# Designing a minibinder against arsenate reductase

The target is arsenate reductase, an enzyme that reduces arsenate to arsenite. The site considered here is formed by loops and short stretches of helix, and the binder is an 83-residue miniprotein.

Target sequence: MTDFPVTIYHNPDCGTSRNVLAMIEAAGYAPTVIDYRQTGWTREQLERLFAAIGLPARAMLRDKGTPAAELRLGDPALSDAALIDAMVAHPILVNRPIVATPRGTKLCRPSETVLPLLDRQPDRPDRPDRFVKEDGEIVLP

Starting binder sequence: SEPFLTIEDRHEVEGPYYDEIDDMPPEVYREFMRRVRERARREYEREMRRLGRLSEEERRRLKARIFRKYLEEEMERYRRERQ

Predicted structure:
């Protein structure tokens, strides 16, 4: 049983989300992987996550590839509560990936944002090669 | 070799495009970013030969400006190809 739990709210169709998951796994963790598009969100969950991240719901709203425009979520008069209601109804609206560890909770964009959340790094001592992202970029420990 | 941009600069430059970049199939994403990096590196090397001495901060800002230029150009190319 691990004493450093790592949770990723993951979208497998998202390049950043895949890179973040790969970095967590390369660092030697077995993370809890939540496909939020399938499990959905509760209001309480989103409120807790956004508070921990330190961002308002509007900063976590995903526009492209979602029904945000059809739902007129660009209206700046909409409250955080209204945005969270929409996110509960349409899980794809929440930006990704979100990673939570004992060190904190962050929206990991770019993917290297995950590294400070981990107490180990993806370049393990028995694997001297540097981690390489899907786009070929090298991540230095 | 060292990453071309700092994490902070990469976030600032790529941020407006994260959603579109993330929706690319992996092979498209790989080629897109490869072209951006190669074009940016090539121009940066030319500019360093022409300009001579630059401070570390000036080099950082030059890299970010060049990378942004090619990211935007490749994004426009990508958008046209999807039309």
């Amino acid at each position: 049983m691990t004493d450093f739990p790592v949770t990723i709210y993951h979208n497998p169709d998202c390049g950043t989300s895949r890179n973040v998951l790969a970095m967590i796994e390369a660092a030697g963790y077995a993370p809890t992987v939540i496909d939020y598009r399938q499990t959905g969100w509760t209001r309480e969950q989103l409120e807790r996550l956004f508070a921990a991240i330190g961002l308002p719901a509007r900063a976590m709203l995903r526009d492209k590839g979602t029904p945000a425009a059809e739902l007129r979520l660009g209206d700046p008069a909409l409250s955080d509560a209204a945005l969270i209601d929409a996110m509960v109804a349409h899980p794809i609206l929440v930006n990704r990936p979100i990673v939570a560890t004992p060190r904190g909770t962050k929206l990991c964009r770019p993917s290297e944002t995950v590294l400070p959340l981990l107490d180990r790094q993806p370049d393990r001592p028995d694997r001297p090669d540097r981690f390489v992202k899907e786009d070929g970029e090298i991540v230095l420990p | 070799s060292e990453p071309f941009l700092t994490i902070e600069d990469r976030h600032e430059v790529e941020g407006p495009y994260y959603d579109e970049i993330d929706d690319m199939p992996p092979e498209v994403y790989r080629e897109f970013m490869r072209r951006v990096r190669e074009r940016a590196r090539r121009e940066y090397e030319r500019e360093m030969r022409r300009l001579g001495r630059l401070s570390e901060e000036e080099r950082r800002r030059l890299k970010a400006r060049i990378f942004r230029k090619y990211l935007e150009e490749e994004m426009e190319r990508y958008r046209r190809e999807r039309q």

On the target, the site spans Asp13 to Arg18, Arg62, Lys64, Arg96, Arg109 to Thr113, and a tail from Lys133 to Leu140. All structures and binding changes here are computational predictions, not observations.

Each variant makes one substitution in the baseline, the best design so far. Substituted residues belong to the binder, and the partners they touch belong to the target.

## Aspartate 19 to methionine

Asp19 lies in the binder's first helix, with no known partners because the starting design cannot be placed reliably on the target. Is the methionine version a better binder?

Result: No, it is predicted to be a poorer one. Its placement is also uncertain, so contacts cannot explain why.

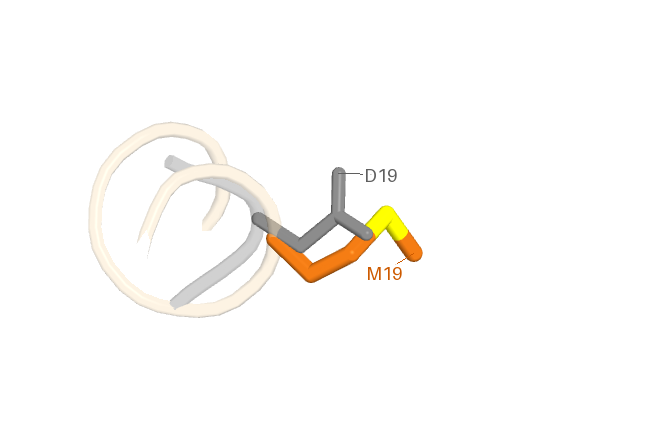
Asp19 to methionine, with the old binder laid onto the new pose and no target residue near enough to draw; close-ups show old side chains gray, new ones orange and target residues blue. Here and below, any dashes link polar atoms that lie close in one sampled model; the description keeps to bonds found in a majority of the models.

## Aspartate 23 to arginine

Asp23, in the same helix, also has no known partners. Would you expect arginine to help the binder engage?

Result: No, it is expected to hinder engagement. The charge reverses, but no dependable pose emerges to show a cause.

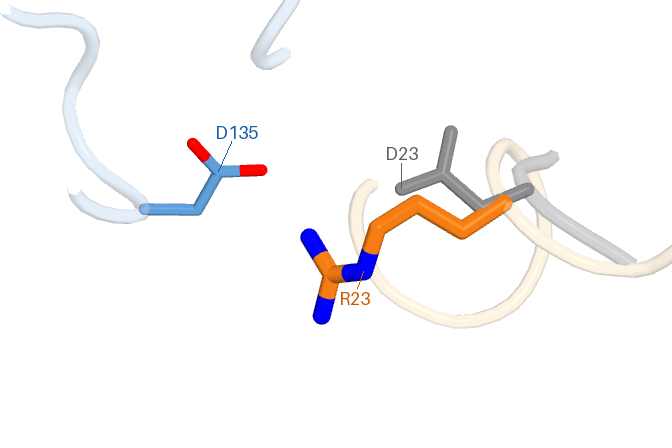
Asp23 to arginine near target Asp135, with the old binder laid onto the new pose.

## Tyrosine 18 to methionine

Tyr18 is another first-helix residue whose contacts are unknown. Is methionine a good or bad idea for binding?

Result: A good idea: predicted affinity rises sharply, and this variant becomes the baseline. The binder now has a credible pose, with Met18 grazing Thr16 and Arg109. Such light contact suggests that removing the bulky ring matters more than anything methionine adds.

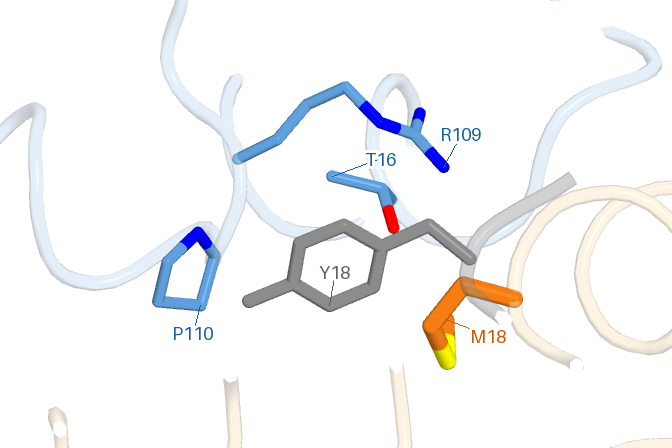
Tyr18 to methionine, with target Thr16, Arg109 and Pro110.

## Isoleucine 7 to tryptophan

Ile7, early in the first helix, rests against Glu112. With tryptophan here, how does binding compare with the baseline?

Result: It is predicted to be far better, and Trp7 is carried forward with Met18. The broad ring reaches Pro110 and Thr113 as well as Glu112, probably burying surface that isoleucine cannot cover. The binder's Pro3 and Met18 gain packing, while its Arg30 and Arg37 lose some.

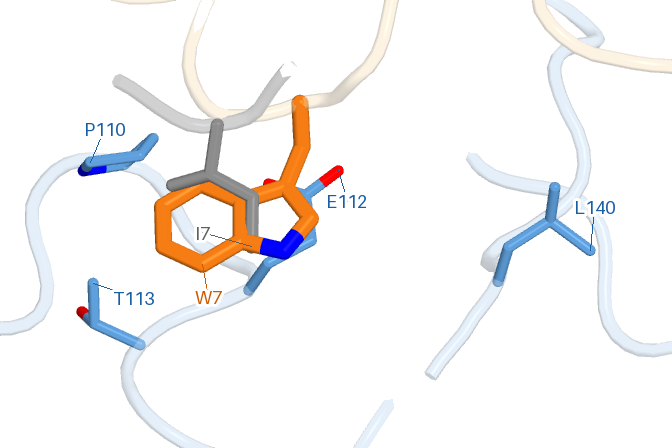
Ile7 to tryptophan, with target Pro110, Glu112, Thr113 and Leu140.

## Tryptophan 7 to arginine

Trp7 covers Pro110, Glu112 and Thr113. Is binding gained or reduced with arginine?

Result: Greatly reduced, in the prediction. Arginine keeps only Glu112, and the binder's Pro3 and Met18 lose packing. A positive charge beside that glutamate seems a poor trade for a broad ring.

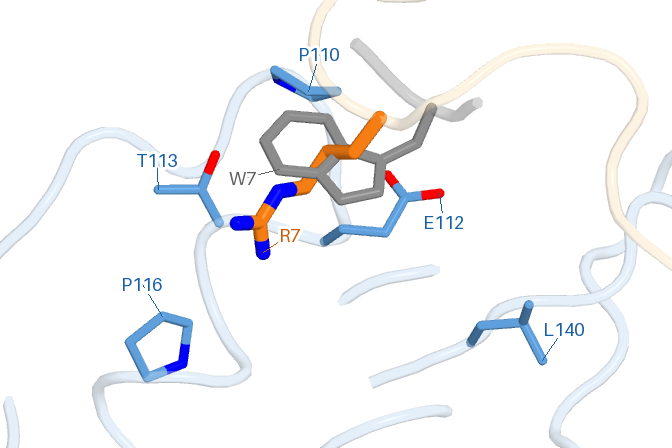
Trp7 to arginine, with target Pro110, Glu112, Thr113, Pro116 and Leu140.

## Phenylalanine 4 to tryptophan

Phe4, in the binder's opening loop, just brushes Glu137. Does tryptophan make a better binder?

Result: No, a much poorer one is predicted. Trp4 finds no lasting partner, and the binder's Pro3 and Met18 lose contacts. The larger ring may shift how the binder sits.

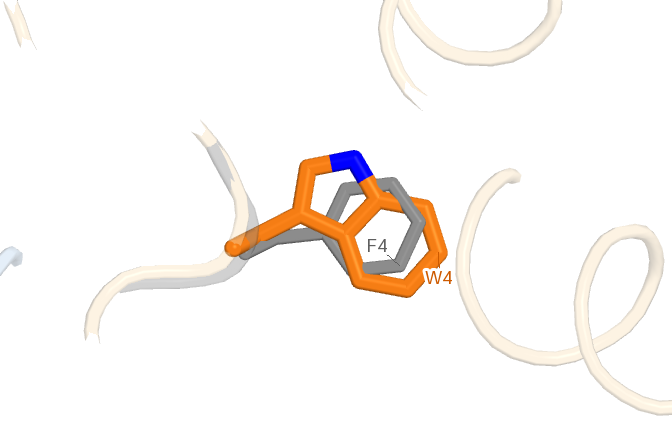
Phe4 to tryptophan, with no target residue near enough to draw.

## Proline 3 to tyrosine

Pro3, in that same loop, nestles against Glu137, Ile138 and Leu140. Would you expect tyrosine to help?

Result: No, it should hinder engagement severely, according to the model. Tyrosine makes no persistent contact, and the binder's Arg30 loses its hydrogen bond to the Glu134 backbone. Compact, rigid proline probably fits the target's tail better.

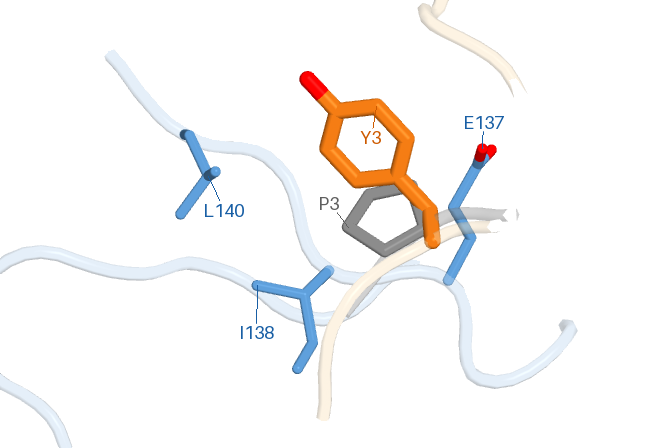
Pro3 to tyrosine, with target Glu137, Ile138 and Leu140.

## Tyrosine 29 to leucine

Tyr29, in the second helix, leans on Glu134 and Asp135. Is leucine a good or bad idea?

Result: Neither, really. Predicted binding holds steady, and the baseline stays. Leucine keeps only Asp135, and the binder's Asp23 and Arg37 lose salt bridges, yet the ring appears dispensable.

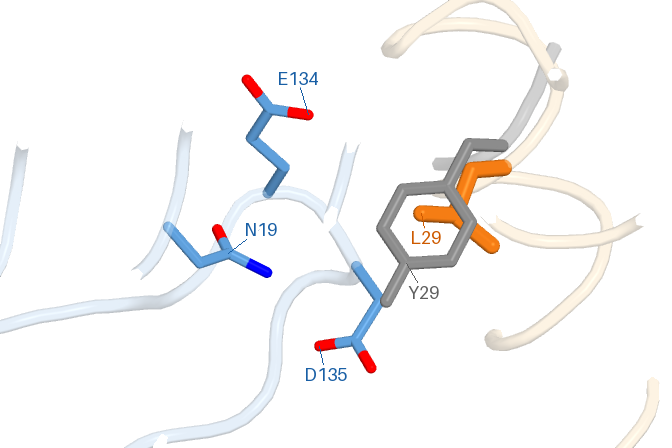
Tyr29 to leucine, with target Asn19, Glu134 and Asp135.

## Methionine 18 to glutamine

In the baseline, Met18 lies against Arg109 and Pro110. Following a change to glutamine, how does the binder compare?

Result: It is predicted to bind comparably, and Met18 stays. Glutamine only skims Thr16 and Arg109. Both side chains are slender and flexible, which supports the idea that shape counts for more than polarity here.

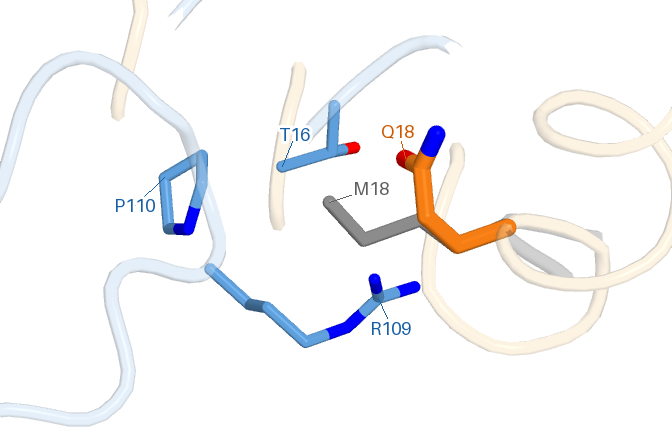
Met18 to glutamine, with target Thr16, Arg109 and Pro110.

## Tryptophan 7 to asparagine

Trp7 still spans Pro110, Glu112 and Thr113. Is binding gained or reduced with asparagine?

Result: Computed binding is greatly reduced. The binder's Arg10 trades its salt bridge with Asp135 for one with Glu112. Asparagine, like isoleucine and arginine, touches only Glu112, suggesting that tryptophan's advantage lies in covering Pro110 and Thr113.

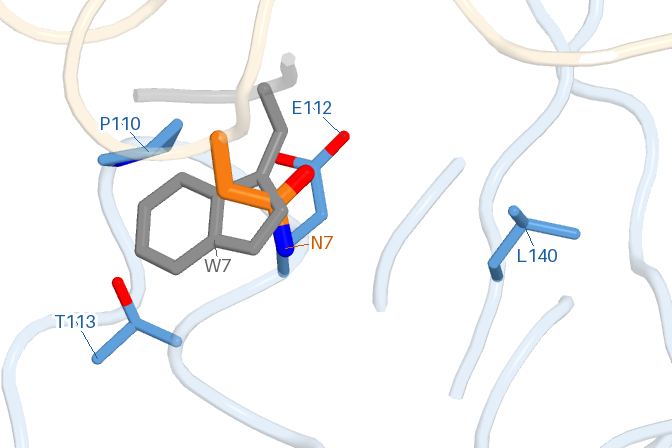
Trp7 to asparagine, with target Pro110, Glu112, Thr113 and Leu140.

## Aspartate 22 to histidine

Asp22, in the first helix, sits against Cys14 and Thr16 and forms salt bridges with Arg96 and Arg109. It hydrogen-bonds to Thr16's side chain and backbone, and its own backbone bonds to that of Gly15. Is the histidine version a better binder?

Result: No, it is predicted to be far poorer. The binder can no longer be placed with confidence. A bulkier, largely neutral ring probably cannot satisfy this tight, positively charged spot.

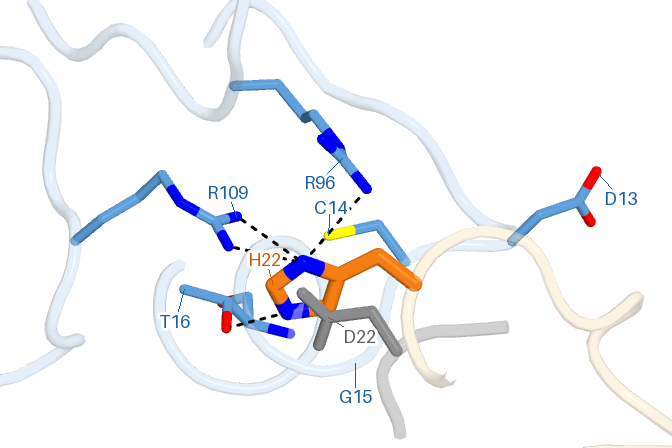
Asp22 to histidine, with target Asp13 to Thr16, Arg96 and Arg109.

## Aspartate 22 to asparagine

Asp22 links the Cys14 to Thr16 segment with Arg96 and Arg109. Would you expect the similarly shaped asparagine to help?

Result: No, it is expected to hinder engagement greatly. The hydrogen bonds to Gly15 and Thr16 survive, but the salt bridges vanish, pointing to the negative charge as the key feature.

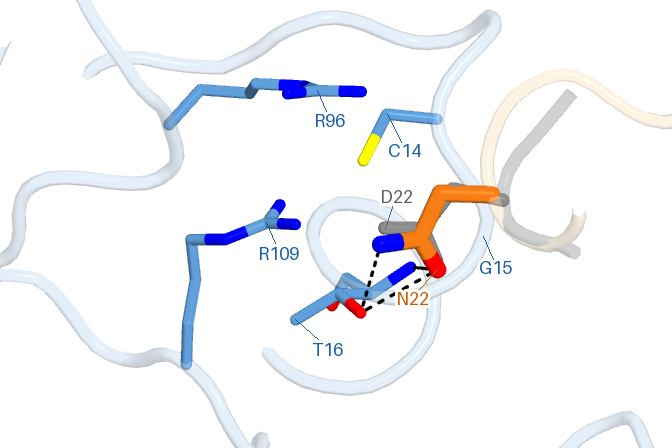
Asp22 to asparagine, with target Cys14 to Thr16, Arg96 and Arg109.

## Arginine 30 to tyrosine

Arg30, in the second helix, hydrogen-bonds to the Glu134 backbone. Is tyrosine a good or bad idea?

Result: Neither: modelled binding is about level, so Arg30 remains. Tyrosine lies against Asp135 and Gly136, and that packing may offset the lost hydrogen bond.

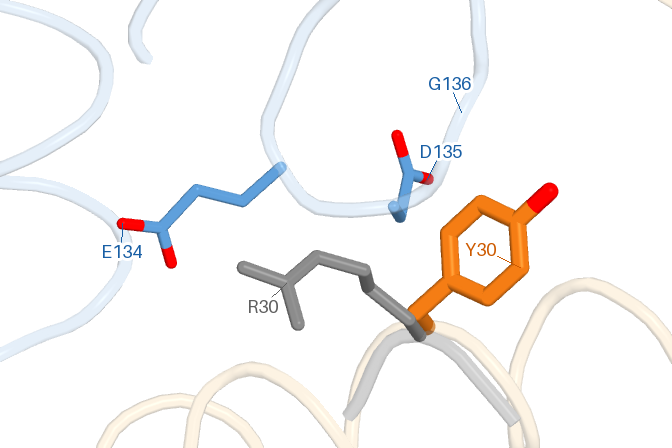
Arg30 to tyrosine, with target Glu134, Asp135 and Gly136.

## Serine 1 to valine

Ser1, at the tip of the opening loop, lightly touches Gly136 and Ile138. How does the valine variant compare?

Result: It is predicted to bind comparably and is not kept. Valine meets Glu137 and makes backbone hydrogen bonds with Gly136 and Ile138, while the binder's Pro3 slips off Ile138. New contacts at a flexible chain end may be worth little.

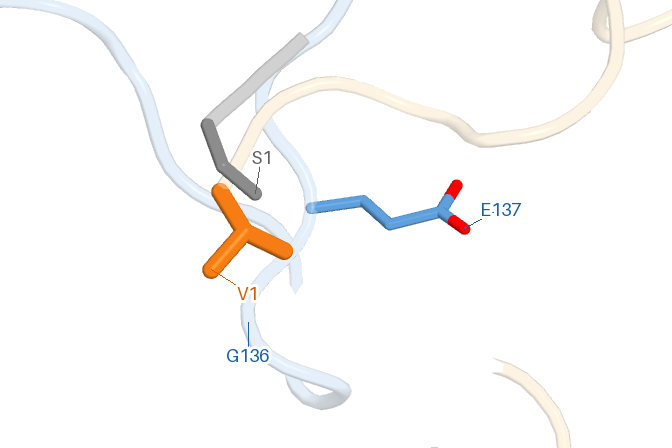
Ser1 to valine, with target Gly136 and Glu137.

## Tyrosine 29 to valine

Tyr29 still rests on Glu134 and Asp135. Is binding gained or reduced with valine?

Result: Gained, in the prediction, and Val29 joins the baseline. Unlike leucine, valine keeps both partners. The binder's Arg37 gains a salt bridge to Glu137, though its Asp23 loses one to Arg62. The shorter side chain may seat the helix better, but the contacts do not fully explain the gain.

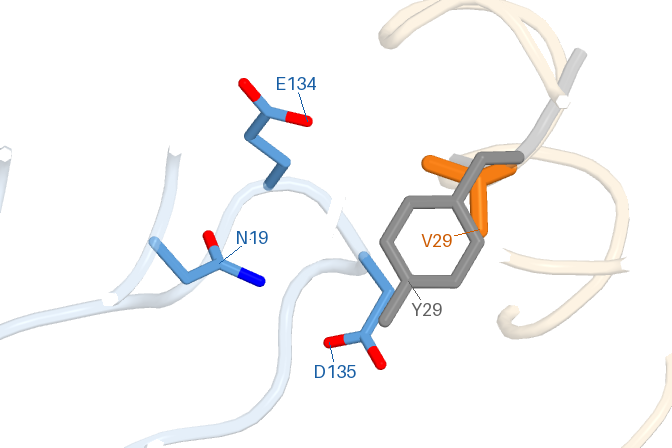
Tyr29 to valine, with target Asn19, Glu134 and Asp135.

## Aspartate 22 to glutamate

Asp22 retains its bonds to Gly15, Thr16, Arg96 and Arg109. Is the glutamate version a better binder?

Result: No, it is predicted to be poorer, though the drop is smaller than with histidine or asparagine. Glutamate keeps the salt bridges but loses the hydrogen bond to the Thr16 backbone, and the binder's Asp19 loses its bridge to Arg96. The charge seems suitable but the side chain too long.

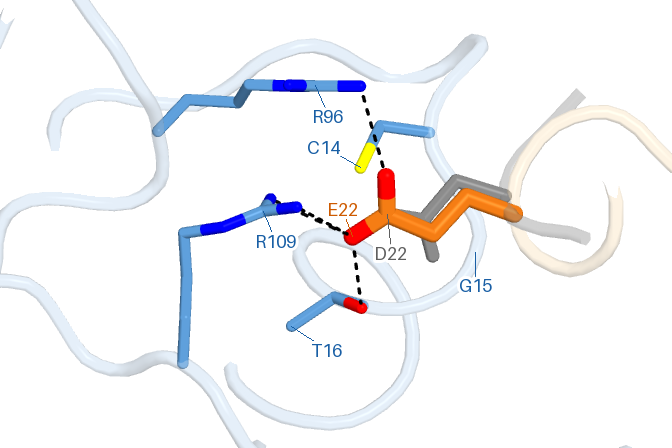
Asp22 to glutamate, with target Cys14 to Thr16, Arg96 and Arg109.

## Aspartate 19 to threonine

Asp19 now touches Lys64 and forms salt bridges with Arg96 and Arg109. Would you expect threonine to help?

Result: No, it is expected to hinder engagement. Only the Lys64 contact remains, and the binder's Trp7 and Met18 lose packing. The arginines appear to need an acidic partner, which also fits the earlier methionine result.

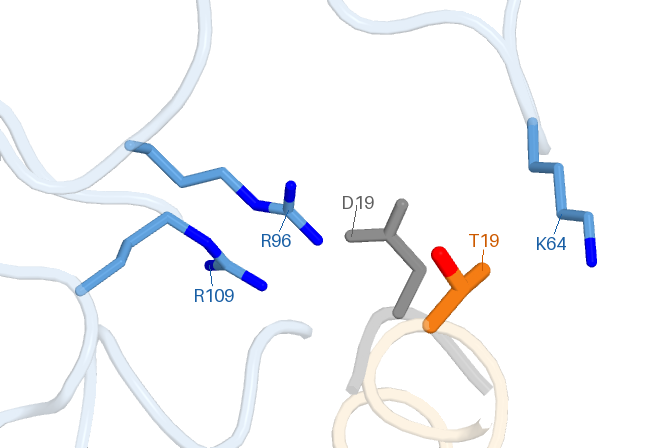
Asp19 to threonine, with target Lys64, Arg96 and Arg109.

## Proline 3 to glutamate

In this baseline, Pro3 rests on Glu137 and Leu140. Is glutamate a good or bad idea?

Result: A bad idea; predicted binding drops. As with tyrosine, proline's packing is lost, and the new negative charge sits near Glu137, where repulsion is likely.

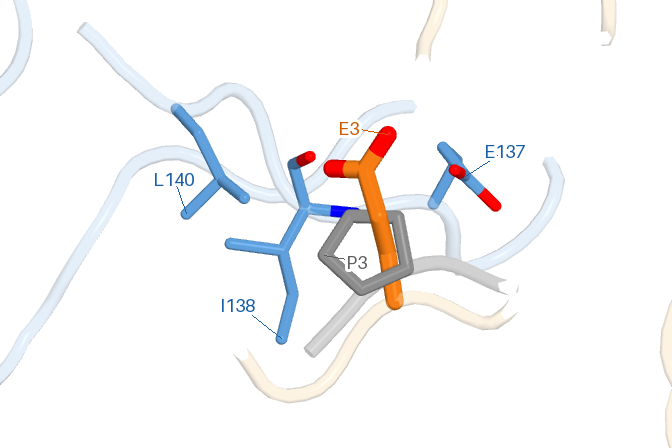
Pro3 to glutamate, with target Glu137, Ile138 and Leu140.

## What this target wants from a binder

The best design combines tyrosine 18 to methionine, isoleucine 7 to tryptophan and tyrosine 29 to valine. It is predicted to bind far better than the start, with a confidently modelled interface.

Final binder sequence: SEPFLTWEDRHEVEGPYMDEIDDMPPEVVREFMRRVRERARREYEREMRRLGRLSEEERRRLKARIFRKYLEEEMERYRRERQ

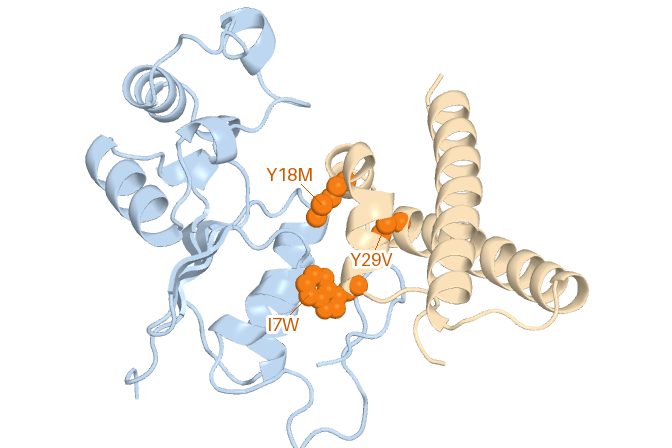
The final complex, with the target pale blue, the binder pale orange and side chains that differ from the start as orange spheres.

The predictions favor aspartates at binder positions 19 and 22, facing the target's Arg96 and Arg109. Position 22 is especially demanding, needing both negative charge and a short reach. They also favor tryptophan at 7 to cover target Pro110, Glu112 and Thr113, and a slender side chain at 18.

Along the target's acidic tail, they favor compact residues, proline at 3 and valine at 29. The binder's Arg10 and Arg37 supply salt bridges there, although neither is tested by substitution. Positions 1 and 30 tolerate the alternatives tried.

The predictions argue against neutralizing Asp19 or Asp22, giving up the ring at 7, putting tyrosine at 3 or 18, enlarging Phe4, or placing an acid at 3 beside the target's Glu137.